# Redesigning a Minibinder Against a Bacterial TIR Domain-Containing Protein

The target is a toll/interleukin-1 receptor domain-containing protein from Bacteria.

Target sequence: MLKPKIFISHITEEAELAKELKEFIEKRFLKSVDVFASSHEDSIKLGDDWMRSIKTSLNDSKLVMILCSPISIARPWINFEAGAGWLKGVPVIPLCHSGLTPGKLPVPMNSFQGGMLSDDKSIEQLFSRIAELLELDPPDHKDEKFFAVTK

Starting binder: SLLREIVRKMAELLDESGSNSERAIGFVTMMQKVAEEFDEDGSEEDIEVLEELIQELYEKFKEIISQ

Co-folded model of the target and the binder:
């Protein structure tokens, strides 16, 4: 079986956070998953990579994580991707940061069980859920913590 | 446009179903906003890619709301 793919969907401004999270997940699962970060611009325009990125994440991934901040939740495409994931049966997990909490997520994003990147317990619960969803062994070294400058 | 037409059909299906699903209601509301703000200028090829995606999502929506 090929390694399961996980997508991290994020706005361009949050690319460094997405890279740090991708590397942390891959390390935590001893590279038993492939994590792909998908960067999105401010506006929705035909001919941009966003359509191909959304189609790829929805068709190829076992899980889509969406980085959510006060800035990113205001953009229509990120909410579109969450809804599209739901319709295609792909698990969607909002990951809140920069002061945002899951209770402040807009509809329909607030209907998914999300977590906070600033909360170590949320991160450990995320990894347990990843292992469950992808039918992987539990990650080793549970005392390692996710560190990101913009957490 | 096809996007606006599909969103209208989604809204009609939701209303006819009587569903109180916050997720379904929120998705349709979001799609209506996207349809209002979407820049429709583009190549015929890009329009076809978008239409394929939206039609696929519509079929899935229809399936879910009709359970």

Every structure, contact and change in binding described here is computed; none has been measured.

## Glu56Val

The starting design is the first incumbent. This variant replaces Glu56, on binder helix 3, with valine, and its predicted affinity is lower. In the incumbent, Glu56 lies against target Lys88 and forms a salt bridge with it. Val56 has no reliably modelled position, so its new contacts can't be read. A plausible reason for the drop is the loss of a polar group beside a charged lysine. The incumbent stays.

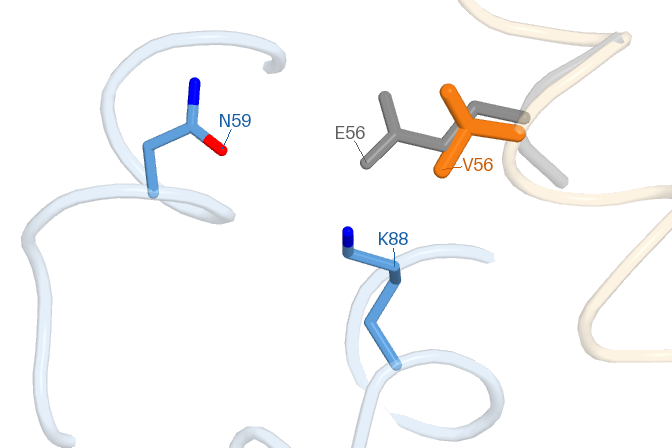
Close-up of Glu56Val, with the old side chain in gray, the new one in orange and target residues Asn59 and Lys88 in blue. Each close-up shows one of several predicted models, with close polar atoms joined by dashes; a bond that most other predictions lack is treated as absent in the text.

## Glu56Asp

The same binder position now receives aspartate, which keeps the negative charge on a shorter side chain. The substitution is predicted to be neutral. Asp56 makes no lasting contact with the target, so the salt bridge to Lys88 disappears at little computed cost. Perhaps that pairing, exposed to water, contributes little by itself. The incumbent is unchanged.

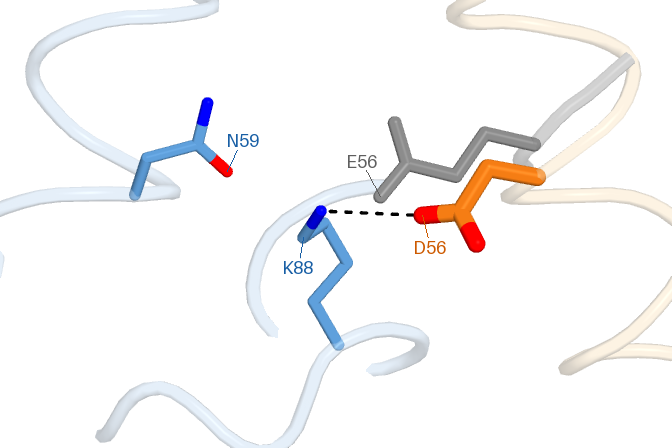
Close-up of Glu56Asp near target residues Asn59 and Lys88.

## Phe27Leu and Leu57Gln

This variant changes two binder residues that face the target: Phe27 on helix 2 becomes leucine, and Leu57 on helix 3 becomes glutamine. The pair is strongly disfavored by the calculation. Phe27 had covered target Gly83, Trp86 and Leu87, while Leu57 had nestled among Phe80, Ala84, Leu87 and Lys88. Neither replacement is placed with confidence. Losing an aromatic ring and putting a polar amide in a largely greasy setting could both hurt, but the pair doesn't separate them. Neither edit is kept.

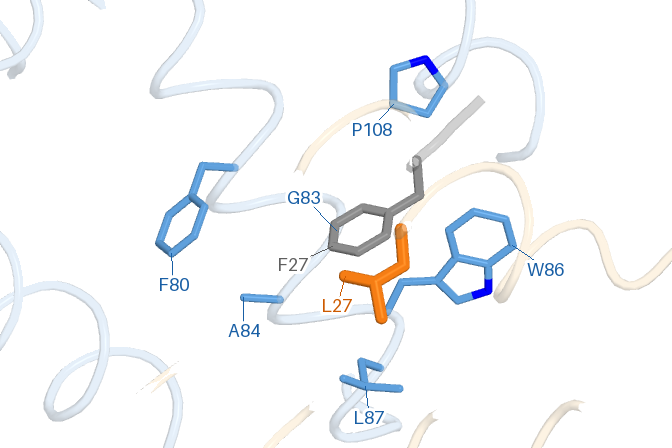
Close-up of Phe27Leu with target residues Phe80, Gly83, Ala84, Trp86, Leu87 and Pro108.

## Met31Ala and Leu57Asn

Here Met31, on binder helix 2, becomes alanine, and Leu57 becomes asparagine. Predicted affinity is lower, though the drop is smaller than for the previous pair. Met31 had touched target Phe80, which Leu57 also contacts. Both new side chains are modelled too uncertainly to interpret. A polar asparagine is a poor chemical match for the hydrophobic surroundings of Leu57, but Met31Ala could share the blame. The incumbent stays.

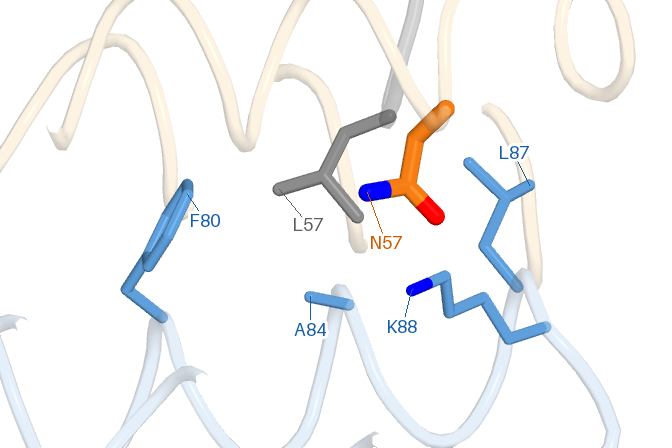
Close-up of Leu57Asn with target residues Phe80, Ala84, Leu87 and Lys88.

## Met31Ala and Asp41Asn

Met31Ala returns, now joined by Asp41Asn near the far end of binder helix 2. The combination is computed to be highly favorable, and both substitutions carry forward in a new incumbent. Ala31 still reaches target Phe80, and residue 41 makes only marginal contact before and after. The larger changes are nearby: Phe27 gains Phe80, while Met30 and Lys33 gain Pro76. In exchange, Phe38, Asp46 and Leu50 let go of target Leu46. The smaller alanine may let the helix settle differently, but the two edits' contributions remain unseparated. Met31Ala is evidently tolerable in this setting, which casts more suspicion on Leu57Asn in the preceding variant.

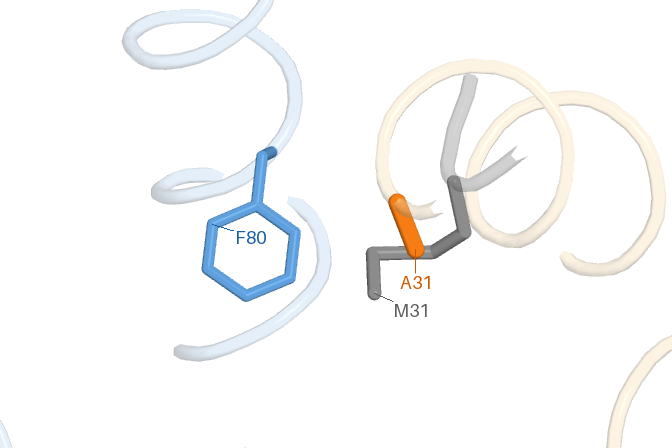
Close-up of Met31Ala with target residue Phe80.

## Arg23Lys

Binder Arg23, on helix 2, becomes lysine, another positively charged residue. The calculation favors this substitution, and Lys23 joins the incumbent. It keeps the contacts with target Trp86, Ser111 and Phe112 and the hydrogen bond to the backbone of Ser111, but loses a second hydrogen bond to Ser111. Those local changes don't explain the gain. Elsewhere, Phe38 picks up Trp77 and Asp46 picks up Met51, shifts that may contribute.

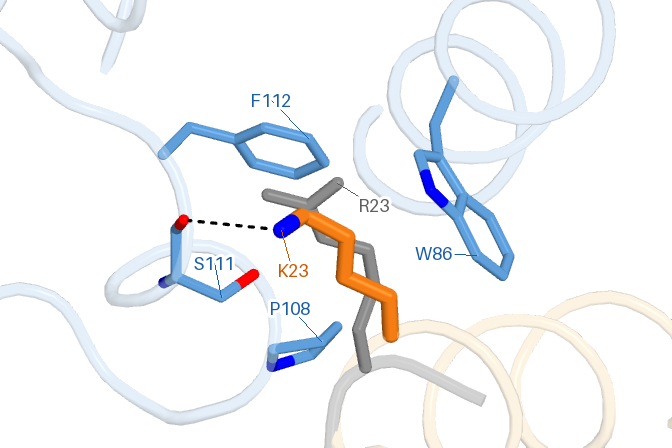
Close-up of Arg23Lys with target residues Trp86, Pro108, Ser111 and Phe112.

## Asp46Arg and Glu52Trp

Two acidic residues on binder helix 3 are replaced, Asp46 by arginine and Glu52 by tryptophan. Together they are predicted to be strongly deleterious. Arg46 gains a hydrogen bond to the backbone of target Leu46 but gives up Met51. Trp52 still lies against Lys55, yet the salt bridges from Glu52 to Arg52 and Lys55 are gone. Removing negative charge opposite two basic target residues is a reasonable suspect, though the pair can't assign the loss. The incumbent holds.

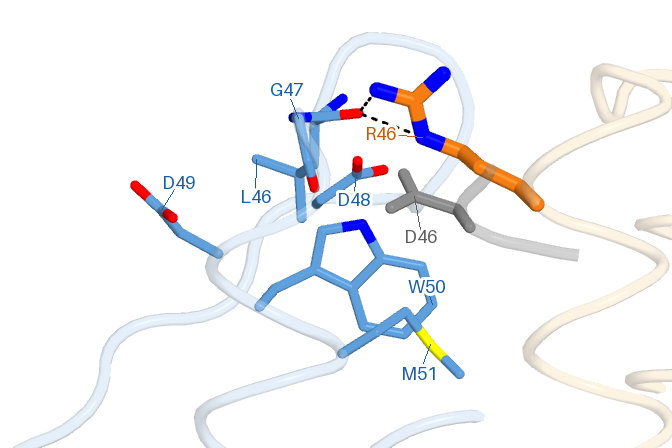
Close-up of Asp46Arg with target residues Leu46, Gly47, Asp48, Asp49, Trp50 and Met51.

## Val49Ile

Val49, on binder helix 3, gains a single extra carbon by becoming isoleucine. Despite its modest size, the substitution is strongly disfavored by the calculation. Ile49 keeps target Met51 and Lys55 but loses Arg52. Around it, Asp46 drops Met51, Leu50 drops Trp77, and Glu52 loses its salt bridge with Arg52. The likeliest reading is that this spot has no room for the added bulk. Valine is retained.

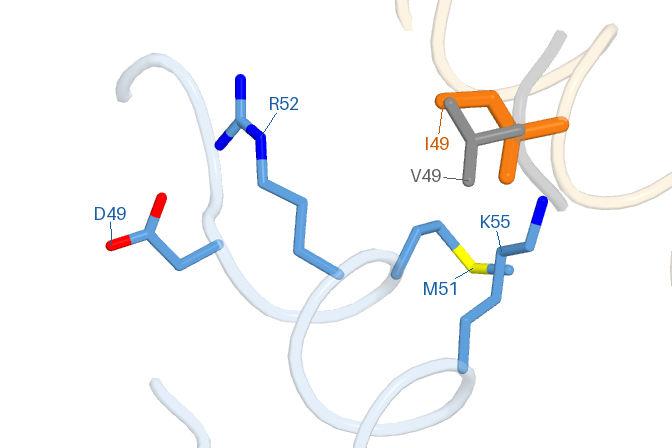
Close-up of Val49Ile with target residues Asp49, Met51, Arg52 and Lys55.

## Lys23His and Gly26Trp

On binder helix 2, Lys23 becomes histidine and Gly26 becomes tryptophan. Predicted affinity is higher, and both residues enter the incumbent. His23 holds on to target Trp86 and Phe112, adds Pro108 and forms a hydrogen bond to Ser111. The change at 26 is much larger: glycine had only brushed Pro108, whereas Trp26 spreads over Asn79, Ala82, Gly83, Pro108 and Phe112 and hydrogen-bonds to Asn79. A broad aromatic side chain filling an empty patch could account for the gain, although the two edits are still untested apart.

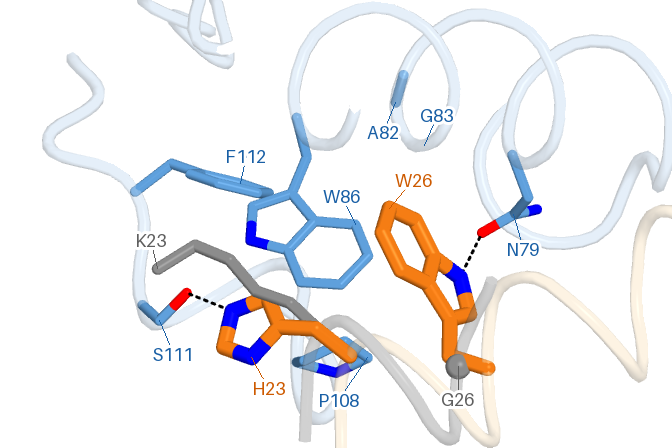
Close-up of Lys23His and Gly26Trp with target residues Asn79, Ala82, Gly83, Trp86, Pro108, Ser111 and Phe112.

## Asn41Ser and Leu50Phe

Asn41, at the edge of the interface on helix 2, becomes serine, while Leu50 on helix 3 becomes phenylalanine. The combination is predicted to be neutral. Ser41 grazes target Ile44 just as asparagine did, and Phe50 preserves every contact of Leu50, with Met51, Trp77 and Phe80. One hydrophobic side chain seems to serve here about as well as the other. The incumbent remains.

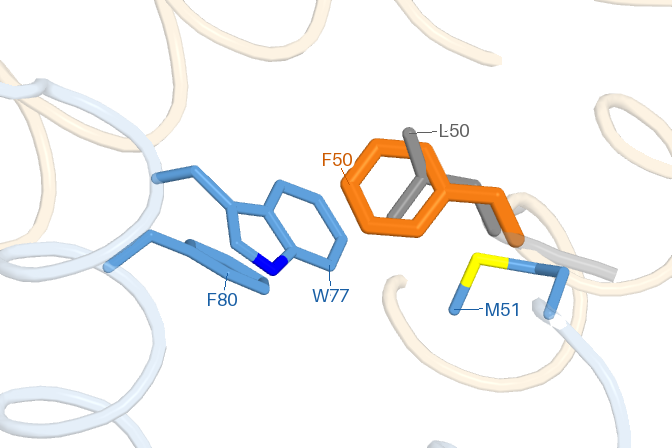
Close-up of Leu50Phe with target residues Met51, Trp77 and Phe80.

## Phe27Val and Glu52Tyr

This variant trims binder Phe27 to valine and exchanges Glu52 for tyrosine. It is computed to be strongly unfavorable. Val27 still meets target Gly83 and Leu87 and gains Trp86, but loses Phe80. Tyr52 stays against Lys55 without the salt bridges to Arg52 and Lys55. The smaller, non-aromatic residue at 27 probably fills less of the site, but the change at 52 may also contribute. Neither substitution is kept.

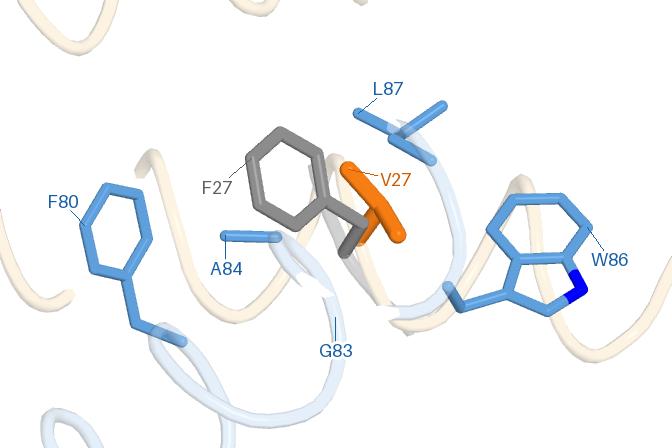
Close-up of Phe27Val with target residues Phe80, Gly83, Ala84, Trp86 and Leu87.

## Glu22Gln

Glu22, on binder helix 2, becomes glutamine, nearly the same shape without the charge. Predicted affinity is essentially unchanged. Both side chains rest against target Val107, a nonpolar residue that offers the glutamate's charge no partner, which may be why losing it matters so little. Ile64's contact with Trp86 does vanish, without a visible penalty. Glutamate stays in the incumbent.

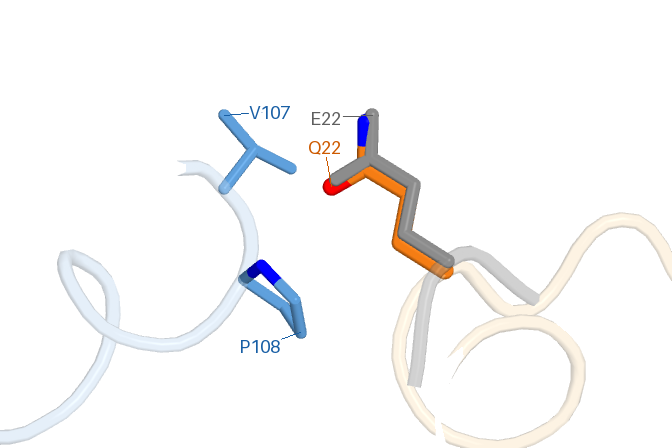
Close-up of Glu22Gln with target residues Val107 and Pro108.

## Glu22Lys and Glu52Ile

Position 22 now takes a positively charged lysine, and Glu52 on helix 3 becomes isoleucine. The pair is predicted to be neutral. Lys22 keeps the contact with target Val107. Ile52 still lies along Lys55 but forfeits both salt bridges, and Leu53 loses Phe80. So losing the charge at 52 need not be costly in every context, though an offsetting effect from Lys22 can't be excluded. The incumbent stands.

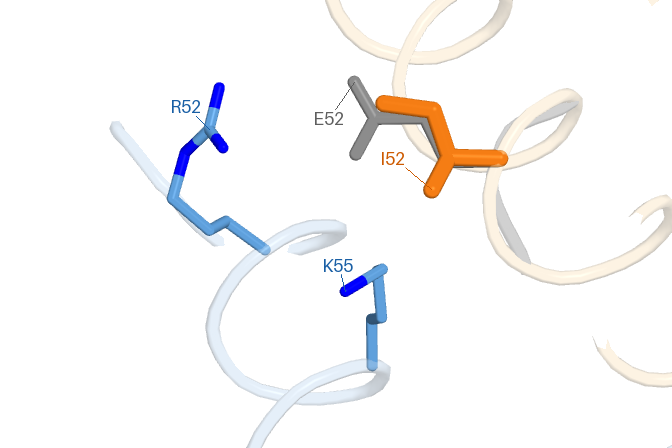
Close-up of Glu52Ile with target residues Arg52 and Lys55.

## Phe61Pro

Phe61, within binder helix 3, is replaced by proline. This is predicted to be highly deleterious. Oddly, Pro61 still touches target Leu87, as phenylalanine did. The losses appear along the same helix: Leu57 gives up Phe80 and Leu87, and Glu52 loses its salt bridge with Lys55. Because proline disrupts helices, the damage probably comes from a disturbed scaffold more than from the single contact at 61. Phenylalanine is retained.

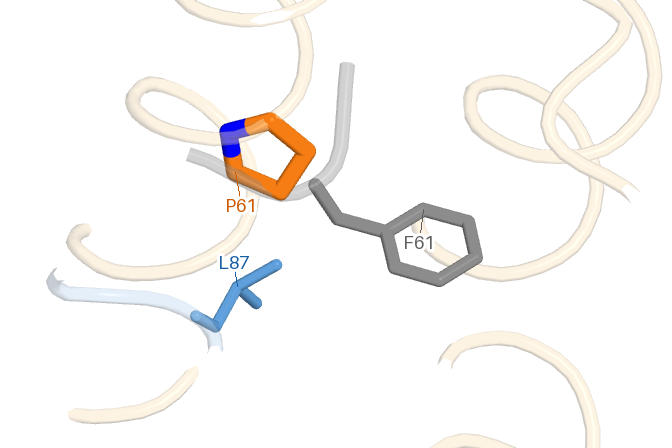
Close-up of Phe61Pro with target residue Leu87.

## Leu50Ile and Ile54Thr

Two helix 3 residues change together, Leu50 to isoleucine and Ile54 to threonine. The calculation sees no real difference from the incumbent. Ile50 keeps target Met51 and Trp77 but loses Phe80, and Thr54 only skims Phe80 where isoleucine had sat against it. Phe80 still has several other binder neighbors, which may cushion these losses. Neither edit is adopted.

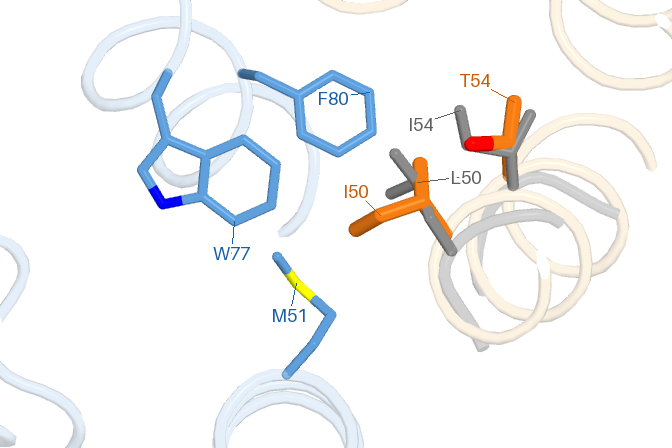
Close-up of Leu50Ile and Ile54Thr with target residues Met51, Trp77 and Phe80.

## Glu37Asp and Gly42Ser

Glu37, on binder helix 2, is shortened to aspartate, and Gly42, in the loop that follows, becomes serine. The effect is predicted to be neutral. Both original residues met the target only fleetingly, Glu37 at Ile44 and Pro76, Gly42 at Ile44, and their replacements make no lasting contact. Phe38 also loses Ile44. With so little at stake at either position, a flat result is unsurprising. The incumbent is unchanged.

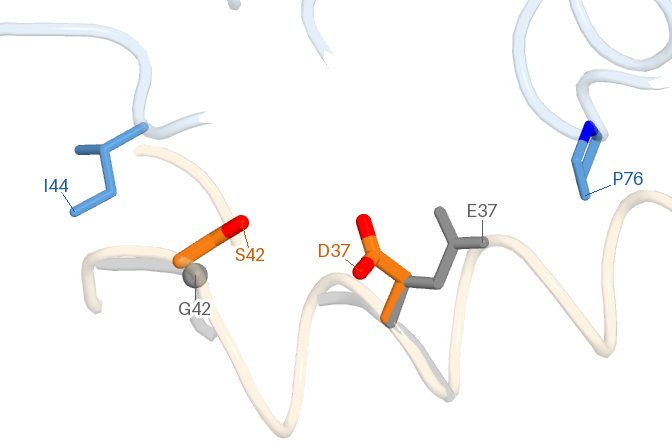
Close-up of Glu37Asp and Gly42Ser with target residues Ile44 and Pro76.

## Glu22Arg and His23Asn

Adjacent residues on binder helix 2 change here, Glu22 to arginine and His23 to asparagine. Predicted affinity stays about level. Arg22 maintains the contact with target Val107. Asn23 keeps Trp86 and Pro108 but loses Phe112 and the hydrogen bond to Ser111. Those losses would suggest a penalty, and the contacts don't show why none appears. Glu22 and His23 remain.

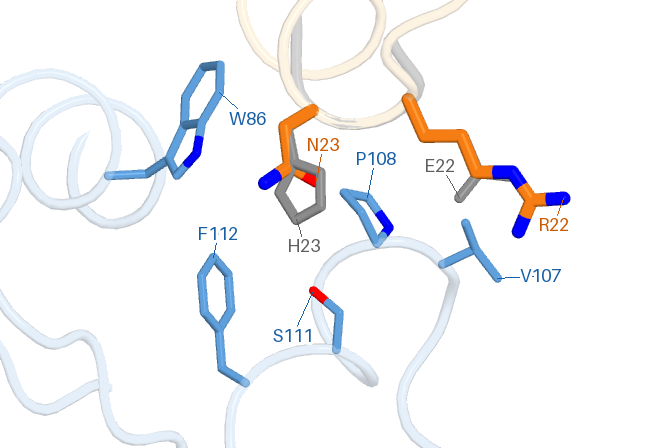
Close-up of Glu22Arg and His23Asn with target residues Trp86, Val107, Pro108, Ser111 and Phe112.

## Ala24Pro and Glu56Arg

Ala24, near the start of binder helix 2, becomes proline, and Glu56 on helix 3 becomes arginine. The two together are predicted to be neutral. Pro24 gains a firmer contact with target Trp86. In the current incumbent Glu56 pairs with Lys55 and hydrogen-bonds to Asn59; Arg56 merely grazes Asn59. Proline is generally easier to accommodate near a helix's start than in its middle, which may explain its tolerance. The incumbent stays.

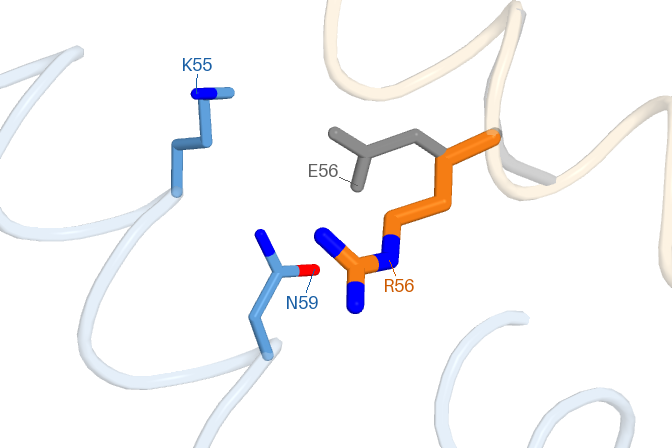
Close-up of Glu56Arg with target residues Lys55 and Asn59.

## Trp26Leu

Trp26, on binder helix 2, is cut back to leucine while His23 stays in place. The substitution is strongly disfavored by the calculation. Leu26 retains only target Pro108, losing Asn79 and its hydrogen bond, Ala82, Gly83 and Phe112. Leucine is hydrophobic too, so the deficit probably reflects lost size and aromatic surface. This single change shows how heavily the incumbent's prediction leans on the tryptophan, which is retained.

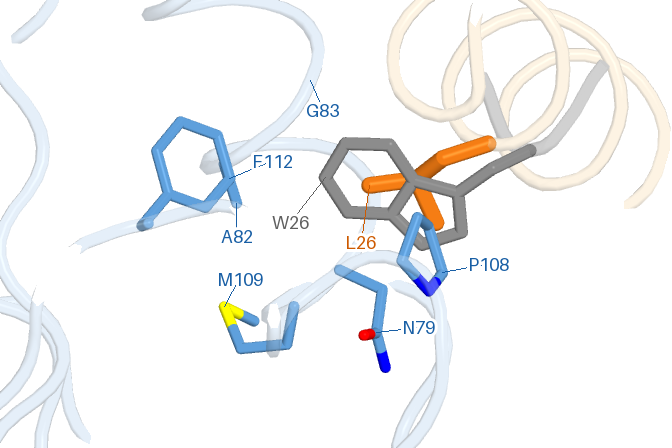
Close-up of Trp26Leu with target residues Asn79, Ala82, Gly83, Pro108, Met109 and Phe112.

## The final design

The last incumbent is the best design overall. It differs from the starting binder by Arg23His, Gly26Trp, Met31Ala and Asp41Asn, and its predicted affinity is far higher.

Final binder: SLLREIVRKMAELLDESGSNSEHAIWFVTMAQKVAEEFDENGSEEDIEVLEELIQELYEKFKEIISQ

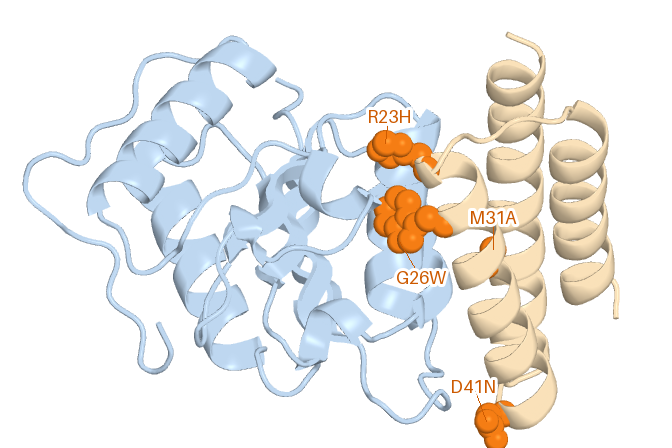
The whole final complex, with the target in pale blue, the binder in pale orange and the side chains that differ from the start shown as orange spheres.

## What this target wants from a binder

The predictions favor two binder helices that cover a mostly hydrophobic surface centered on target Phe80, Trp86 and Leu87. The clearest single requirement is a large aromatic side chain at binder position 26, reaching Asn79, Ala82, Gly83, Pro108 and Phe112; leucine is a poor substitute. Phenylalanine at 27 also looks important, since leucine and valine both appear in strongly disfavored variants, though never alone. Leu57 should probably stay hydrophobic, because glutamine and asparagine there likewise occur only in losing pairs.

Fit matters as well as greasiness. Valine suits position 49, where even isoleucine is too much, and alanine is compatible with position 31. Position 50 is more forgiving: leucine, phenylalanine and isoleucine give similar predictions in the combinations tried. Proline at 61 is best avoided, in keeping with the need for an intact helix 3.

Around the edge, polar residues have more freedom. Position 22 accepts glutamate, glutamine, lysine or arginine. At 23, lysine is preferred to arginine, while histidine works alongside Trp26 and asparagine appears tolerable. At 56, aspartate and arginine are tolerated but valine is not favored. Glu52 faces target Arg52 and Lys55 and is a sensible default, yet its charge isn't clearly essential: tryptophan and tyrosine occur in poor pairs, isoleucine in a neutral one. For this target, the predictions reward filling the hydrophobic center precisely before refining charges at the rim.